Side-chain swaps in a nanobody designed against a cyclic nucleotide-binding domain-containing protein

The target was a cyclic nucleotide-binding domain-containing protein from Verrucomicrobiae.

Target sequence: MSRLLELAGDAPEIHFAPGEVLIEEGVPFPDLYILKEGEVEIRRDMLSIGKISKKGSAIGEMSALLGIAPTATAIALTPCTFAVVKNASAFVCDNHEVTLEIARNLAHRLSWMTRTYVEQIYDDI

Starting nanobody sequence: QVQLQESGGGLVQPGGSLRLSCAASGSITSFDFTGWYRQPPGKQREWVATITSSGTLYYADSVKGRFAISRDNAKNTVYLQMNDLKPEDTAVYYCNALLGPVTSWGQGTQVTVSS

Folding the sequences together gives this model.
Amino acid sequence: MSRLLELAGDAPEIHFAPGEVLIEEGVPFPDLYILKEGEVEIRRDMLSIGKISKKGSAIGEMSALLGIAPTATAIALTPCTFAVVKNASAFVCDNHEVTLEIARNLAHRLSWMTRTYVEQIYDDI
Amino acid sequence: QVQLQESGGGLVQPGGSLRLSCAASGSITSFDFTGWYRQPPGKQREWVATITSSGTLYYADSVKGRFAISRDNAKNTVYLQMNDLKPEDTAVYYCNALLGPVTSWGQGTQVTVSS
């Protein structure tokens, strides 16, 4: 089990059908989703900019960290199951273990982007 | 812009079968996801089945093995074959077409499973 799912504890589950929108660009999102099963596509202005399928991946952490509305839309590509953490800001910012885990994930993403010479840099994954 | 119209609902006994149809007034293949939802009496709408633009099929666990979704692109129609119907399948069935946040819904067709 991923570390973020362990830290979320007994958080309730939410399910999305294929094609359903999890997070809409520009629409406030106060919660955090942690992927248990399925695949999610990230779109900005209708363009696919990435996919997320690794169990334990967080969705919505950038809004919690930066206090901004999502800069991209997240859509289920398959049936998906997530752990739902209410009050993402408190979970992410007020729990040192969670904050450290998210910081490590962001550092890995930045390191990867620096090596791969990506043409575009996205604020949200 | 796509208008969707469901048909084929009705009253059926447990163990029976029905086939629902969803005719689209525009190109249904322009949407990434088309499929069926249902709203049981006094409950929230729940997902039933989806067919993607590439033809991949997905089903809710509660209907796997009993329901089959299909599409006829020439007729611009999506079908839901419902077999071995149970009283808990009683609901208003809606078809939809999804492209990101853009959603088109039909008006719904009633399915009642009762002896």
């Amino acid at each position: 089990m991923s570390r973020l799912l362990e830290l979320a504890g007994d958080a309730p589950e939410i399910h999305f059908a294929p094609g359903e929108v999890l997070i809409e660009e520009g629409v406030p999102f106060p919660d955090l989703y942690i992927l248990k099963e399925g695949e999610v596509e990230i779109r900005r202005d209708m363009l696919s900019i990435g996919k997320i399928s690794k169990k334990g991946s967080a969705i919505g952490e950038m809004s919690a960290l930066l206090g901004i509305a999502p800069t991209a839309t997240a859509i289920a590509l398959t049936p998906c199951t997530f752990a739902v953490v209410k009050n993402a800001s408190a979970f992410v910012c007020d729990n040192h273990e969670v904050t450290l885990e998210i910081a490590r994930n962001l550092a890995h993403r930045l390191s990867w982007m620096t090596r791969t010479y990506v043409e575009q840099i996205y604020d949200d994954i | 812009q796509v208008q969707l119209q469901e048909s084929g609902g009705g009253l059926v006994q447990p163990g029976g079968s029905l086939r629902l149809s969803c005719a689209a007034s525009g190109s249904i293949t322009s949407f990434d996801f088309t499929g069926w939802y249902r709203q049981p009496p006094g409950k929230q709408r729940e997902w039933v089945a989806t067919i993607t633009s590439s033809g991949t099929l997905y089903y809710a666990d509660s209907v796997k093995g009993r329901f089959a979704i299909s599409r006829d692109n020439a007729k611009n129609t999506v079908y839901l074959q419902m077999n071995d119907l149970k009283p808990e399948d009683t609901a208003v069935y809606y078809c939809n077409a999804l492209l990101g946040p853009v959603t088109s819904w039909g008006q719904g067709t009633q399915v009642t499973v009762s002896s």

However plausible, the structures and binding effects described here were computed, not measured.

The first variant combined Phe33→Lys in the nanobody's CDR1 with Tyr58→Trp in CDR2. Phe33 had rested against target Pro18, Gly19 and Leu77, and Tyr58 against target Pro18, Thr78 and Pro79. The pair was predicted to diminish binding greatly, so the starting design remained the parent, meaning the best design so far. No reliable complex emerged. A charge on a largely nonpolar patch or an oversized ring could each have been responsible.

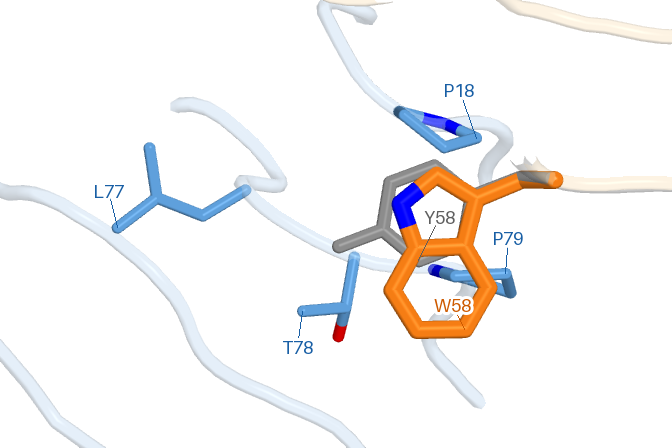
Tyr58→Trp is overlaid on the parent's pose, with the old side chain gray, the new one orange and target Pro18, Leu77, Thr78 and Pro79 blue. In every panel, a dashed line is a polar contact in that particular model; the text goes by what most predictions agree on, which may be fewer bonds.

Tyr58→Asn was next paired with Pro101→Phe in CDR3. The tyrosine had covered target Pro18, Thr78 and Pro79, whereas the proline had only grazed target Val21 and Glu24. This variant was expected to be a much weaker binder, and it could not be placed with confidence. Losing an aromatic surface or reshaping CDR3 might have accounted for that.

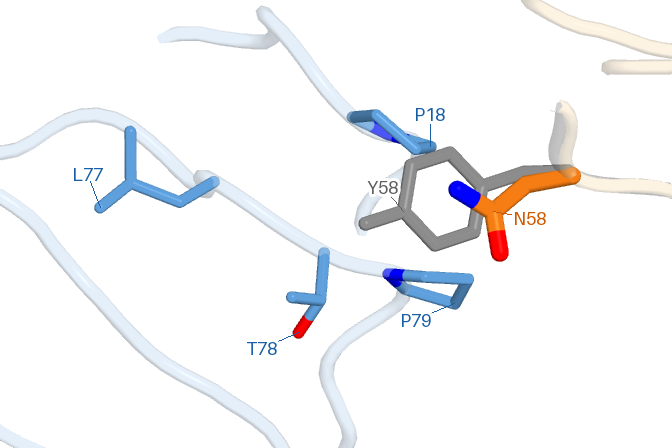
Tyr58→Asn is overlaid on the parent's pose beside target Pro18, Leu77, Thr78 and Pro79.

Thr52→Ser removed a methyl group from a CDR2 residue that had no persistent contact with the target. The swap was predicted to boost binding, and the variant became the parent. Ser52 likewise made no lasting contact, but Leu98 in CDR3 now packed against target Ile75. The benefit was presumably indirect, perhaps a small shift in how the nanobody sat.

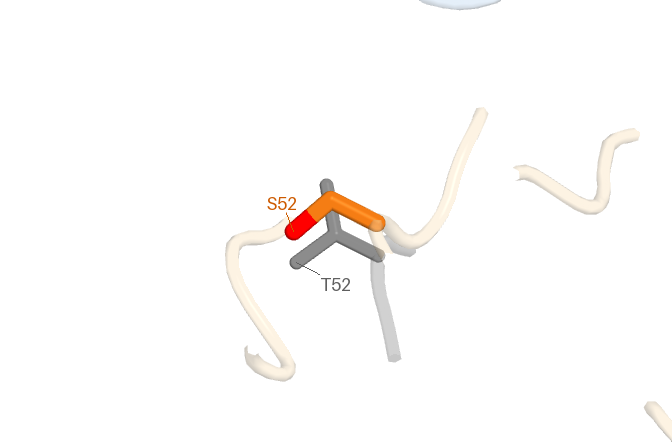
Thr52→Ser is shown with no target residue near enough to draw.

Tyr58→Asn was then made alone, replacing the ring that lay against target Pro18, Thr78 and Pro79. A weaker binder was expected, and the swap was dropped. Asn58 still reached both prolines but not Thr78, and the contact between nanobody Leu98 and target Ile75 disappeared. Aromatic rings stack well on proline, and a small polar amide probably covered this surface less effectively.

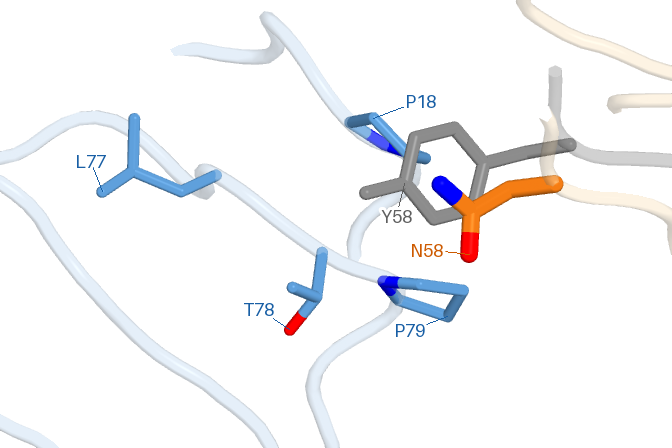
Tyr58→Asn is shown with target Pro18, Leu77, Thr78 and Pro79.

Two CDR3 swaps, Leu98→Val and Thr103→Lys, were introduced together. Leu98 had leaned on target Ile75, and Thr103 had brushed target Val21. The combination was predicted to diminish binding, leaving the parent in place. Val98 lost Ile75 and only skimmed target Gly19, while Lys103 made glancing contacts with target Gly19, Glu20 and Val21. Valine may have been too short to reach the isoleucine, although the lysine could also have contributed.

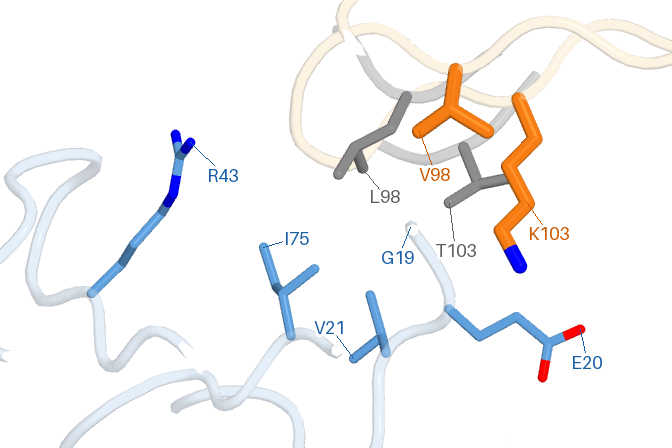
Leu98→Val and Thr103→Lys are shown with target Gly19, Glu20, Val21, Arg43 and Ile75.

Phe33→Pro and Tyr58→Met replaced two rings that shared target Pro18, the first also touching target Gly19 and Leu77 and the second target Thr78 and Pro79. The result was expected to be a far weaker binder and was set aside. Its position on the target was uncertain. The loss of both flat packing surfaces was a plausible cause, and proline may also have distorted the CDR1 backbone.

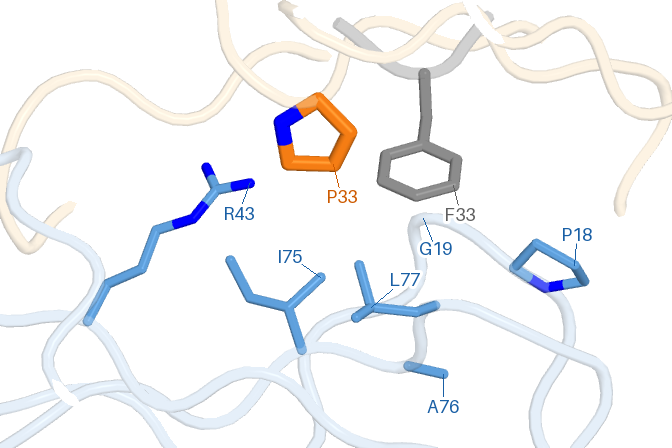
Phe33→Pro is shown with target Pro18, Gly19, Arg43, Ile75, Ala76 and Leu77.

Leu99→Arg put a positive charge at a CDR3 position with no consistent target contact. It was predicted to diminish binding and was not kept. The arginine found no steady partner either, so the contacts did not explain the result.

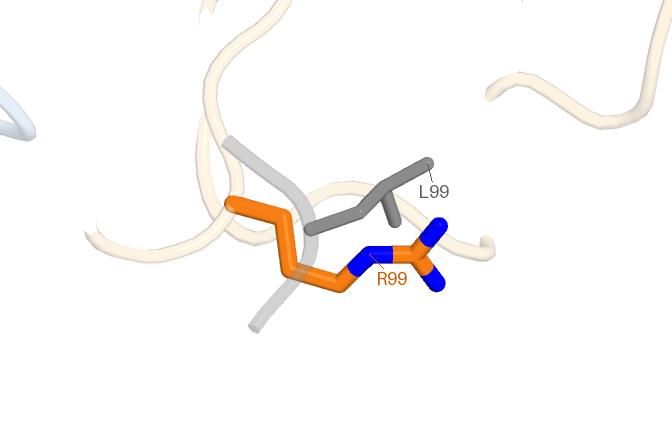
Leu99→Arg is shown without target residues, none being close enough to draw.

In CDR2, Thr50→Phe added a ring while Tyr58→Leu removed one. Both original residues had touched target Pro18, with the tyrosine extending to target Thr78 and Pro79. These swaps were predicted to diminish binding sharply, and the parent was retained. No dependable binding arrangement was found. Phenylalanine might have crowded the target proline, or leucine might have substituted poorly for the broad face of tyrosine.

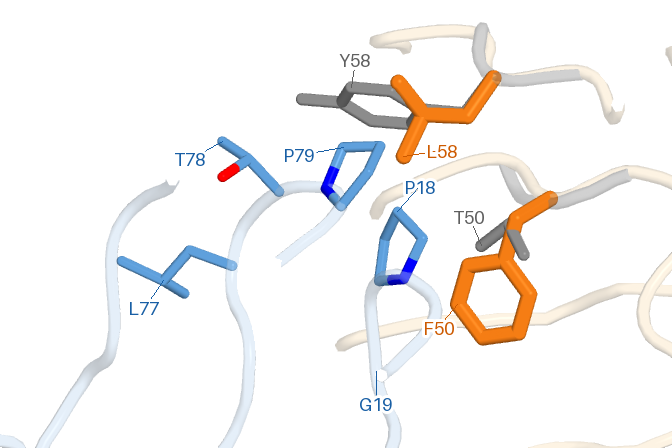
Tyr58→Leu and Thr50→Phe are overlaid on the parent's pose near target Pro18, Gly19, Leu77, Thr78 and Pro79.

Another variant carried Thr50→Leu and Leu98→Gln, at positions that had contacted target Pro18 and Ile75, respectively. It was expected to be a weaker binder and was not adopted. Leu50 stayed on Pro18, while Gln98 left Ile75 to lie against target Gly19 and form a hydrogen bond with the backbone of target Glu20. Nanobody Leu99 gained contact with target Met46, but framework Tyr37 no longer packed against Glu20. The new interactions apparently did not make up for the lost packing, the extra bulk at position 50, or both.

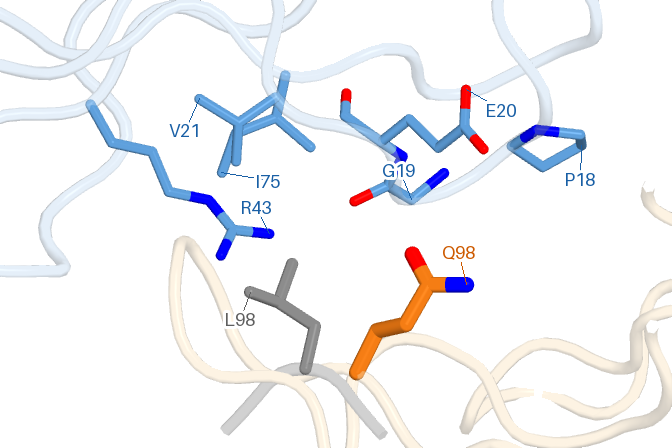
Leu98→Gln is shown with target Pro18, Gly19, Glu20, Val21, Arg43 and Ile75.

Phe33→Tyr and Thr50→Tyr placed two tyrosines near target Pro18. Both old residues had touched that proline, and Phe33 had also met target Gly19 and Leu77. A much weaker binder was expected, and neither swap was kept. The model gave no trustworthy placement, possibly because the added hydroxyl at position 33 or the much larger side chain at position 50 did not fit.

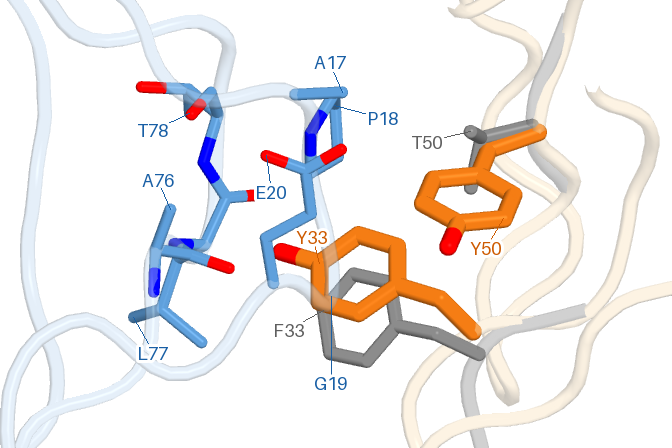
Phe33→Tyr and Thr50→Tyr are overlaid on the parent's pose among target residues including Pro18, Gly19 and Leu77.

Thr50→Met was combined with Gly100→Tyr in CDR3. The threonine had sat against target Pro18, and the glycine had just reached target Met46. Together they were predicted to diminish binding severely, so the parent stood. The complex was too uncertain for contacts to be assigned. Both swaps added bulk, and replacing glycine may also have restricted the shapes available to the loop.

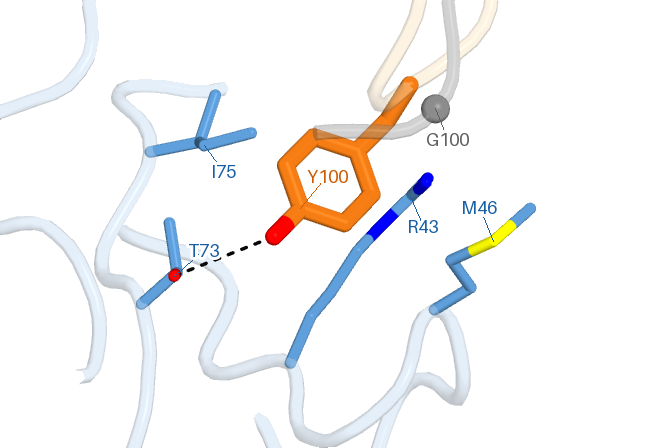
Gly100→Tyr is shown with target Arg43, Met46, Thr73 and Ile75.

Thr50→Ile, made alone, exchanged a hydroxyl for an ethyl group on the residue beside target Pro18. This variant was expected to be a far weaker binder and was discarded. It had no well-defined position on the target. The single swap suggested that the site suited threonine's compactness or its hydroxyl. Size could hardly be the whole explanation, since the variant with the equally large leucine had kept its contact with Pro18.

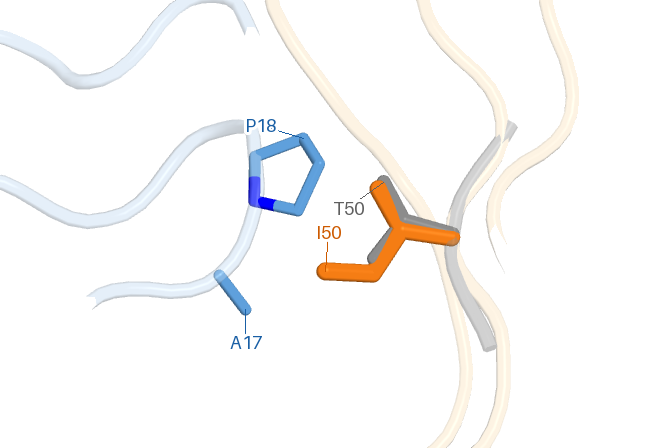
Thr50→Ile is overlaid on the parent's pose next to target Ala17 and Pro18.

Thr103→Trp enlarged a CDR3 residue that had made only faint contact with target Val21. The swap was predicted to diminish binding and was not carried forward. Trp103 settled against target Gly19, while nanobody Leu98 lost target Ile75. The indole may have gained its own contact at the expense of a more useful hydrophobic one.

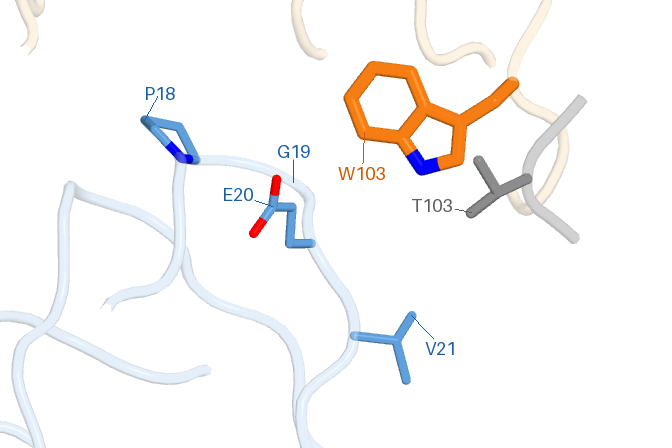
Thr103→Trp is shown with target Pro18, Gly19, Glu20 and Val21.

Phe33→Tyr and Tyr58→Phe added a hydroxyl to the ring facing target Pro18, Gly19 and Leu77 and removed one from the ring facing target Pro18, Thr78 and Pro79. The exchange was predicted to diminish binding greatly, and the parent was kept. Both new rings retained the same partners, so the contacts offered no explanation. Burying a hydroxyl at position 33 or losing one at position 58 may have been costly, but the two effects could not be separated.

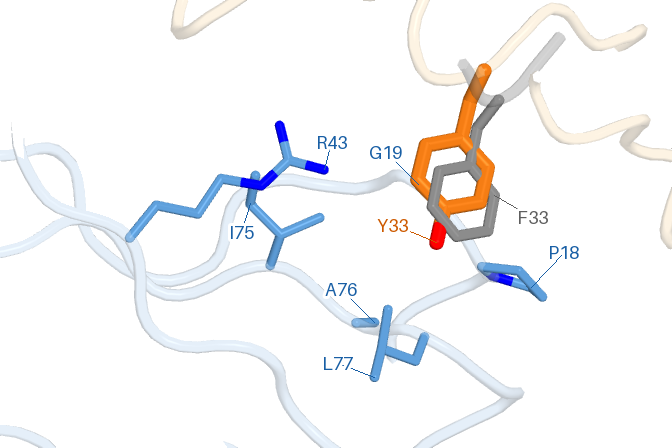
Phe33→Tyr is shown with target Pro18, Gly19, Arg43, Ile75, Ala76 and Leu77.

Leu98→Glu introduced a carboxylate where leucine had met target Ile75. The variant was expected to be a much weaker binder and was rejected. No convincing complex was obtained. A charged group is costly to strip of water beside a hydrophobic side chain, and repulsion from nearby target Glu20 may have added to that penalty.

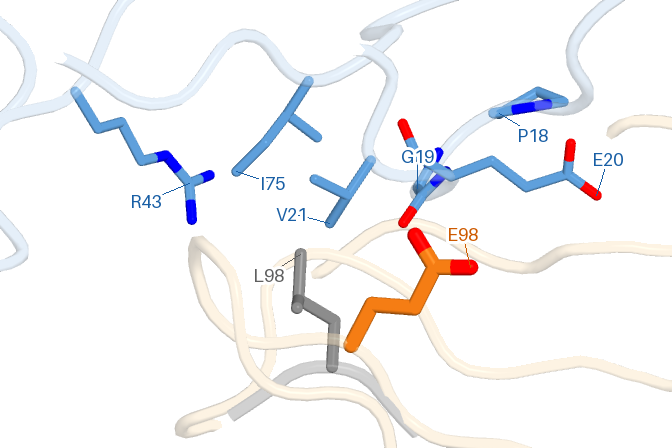
Leu98→Glu is overlaid on the parent's pose with target Pro18, Gly19, Glu20, Val21, Arg43 and Ile75.

Thr50→Trp was tested with Pro101→Tyr. Thr50 had touched target Pro18, whereas Pro101 had no stable target contact in this parent. A far weaker binder was expected, and both swaps were dropped. The nanobody could not be positioned reliably. Crowding by tryptophan would have been consistent with the other variants at position 50, though a change in CDR3 shape was also possible.

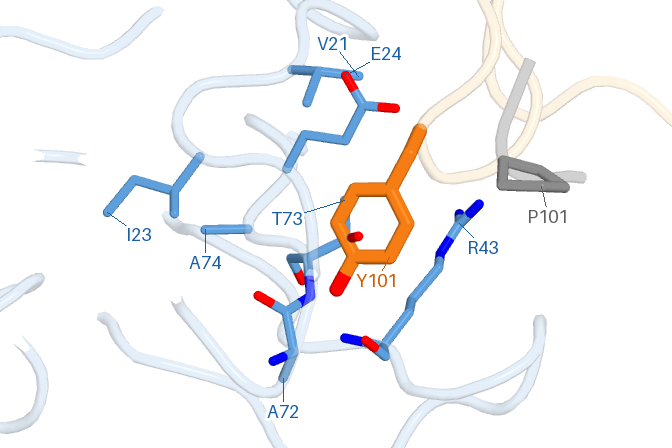
Pro101→Tyr is overlaid on the parent's pose among target residues including Val21, Glu24, Arg43 and Thr73.

Asp32→Asn neutralized the CDR1 residue that had formed a salt bridge with target Arg43. This swap was predicted to diminish binding sharply and was not retained. Asn32 held no lasting target contact, and nanobody Leu98 came away from target Ile75. Because asparagine is nearly the same size and shape as aspartate, the negative charge was probably what mattered.

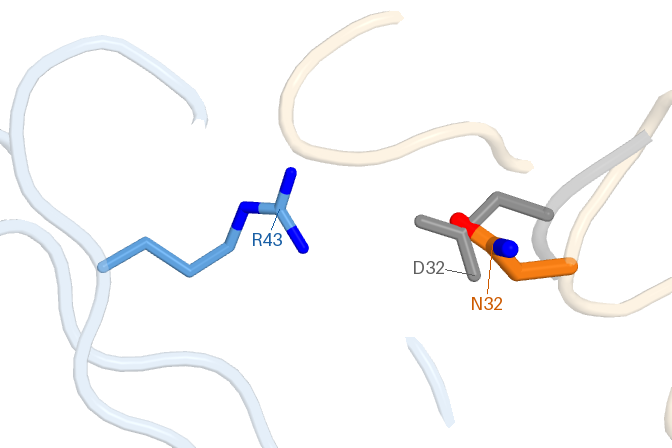
Asp32→Asn is shown with target Arg43.

Ser53→Gly in CDR2 was paired with Pro101→Thr in CDR3, where neither old residue had touched the target consistently. The pair was predicted to boost binding, and both swaps were kept. Gly53 still had no steady partner, but Thr101 packed against target Arg43, Asp45 and Thr73. Nanobody Leu99 also met target Met46, and the backbone of nanobody Gly100 formed a hydrogen bond with Arg43, while nanobody Tyr58 lost target Thr78. Replacing the rigid proline may have let CDR3 settle onto the target, although a contribution from Gly53 could not be excluded.

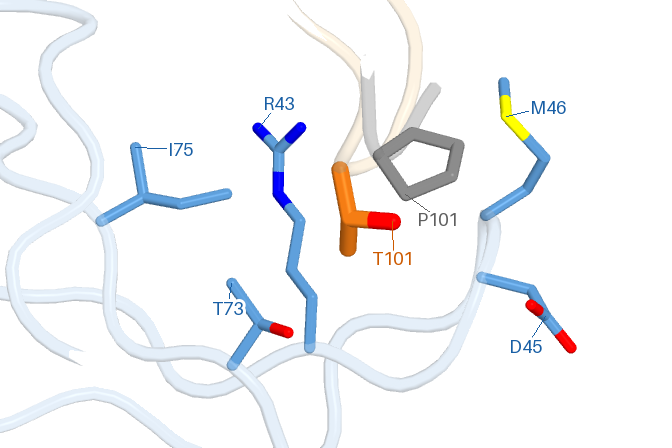
Pro101→Thr is shown with target Arg43, Asp45, Met46, Thr73 and Ile75.

This variant, carrying Thr52→Ser, Ser53→Gly and Pro101→Thr, was the best overall. Its interface was modelled with confidence, and it was expected to be a much stronger binder than the starting design.

Final nanobody sequence: QVQLQESGGGLVQPGGSLRLSCAASGSITSFDFTGWYRQPPGKQREWVATISGSGTLYYADSVKGRFAISRDNAKNTVYLQMNDLKPEDTAVYYCNALLGTVTSWGQGTQVTVSS

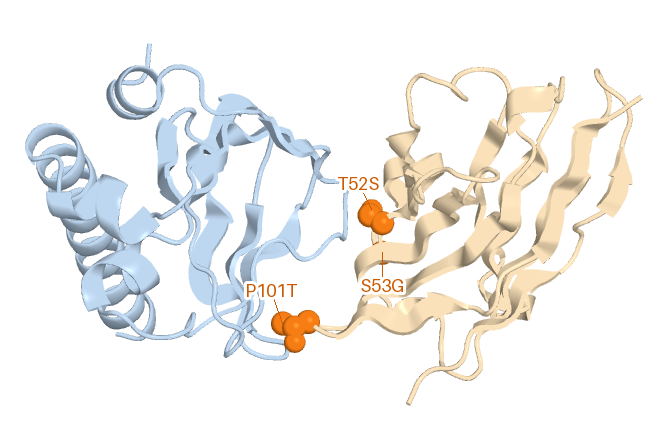
The whole final complex is shown with the target pale blue, the nanobody pale orange and the side chains that differ from the start as orange spheres.

Overall, the predictions favored a binder that surrounded target Pro18 with aromatic rings and a compact threonine. Nanobody Phe33, Trp47, Thr50 and Tyr58 all met this proline, with Phe33 extending to target Gly19 and Leu77, Trp47 to target Ala17, and Tyr58 to target Pro79. Framework Tyr37 added a hydrogen bond to target Glu20, although neither it nor Trp47 was varied. The predictions also favored a negative charge at nanobody position 32, facing target Arg43, and a hydrophobic side chain with leucine's reach at position 98, facing target Ile75.

The predicted gains came from positions that had lacked steady contacts, with smaller residues at 52 and 53 and, alongside Gly53, a threonine at 101 in a CDR3 that lay against target Arg43, Asp45, Met46 and Thr73. The predictions argued against enlarging nanobody Thr50, neutralizing Asp32, shortening Leu98 or making it polar, and placing arginine at 99 or a bulky residue at 103. They also favored leaving Phe33 and Tyr58 unchanged, with the caution that the evidence for Phe33, and for several of the other preferences, came from paired swaps.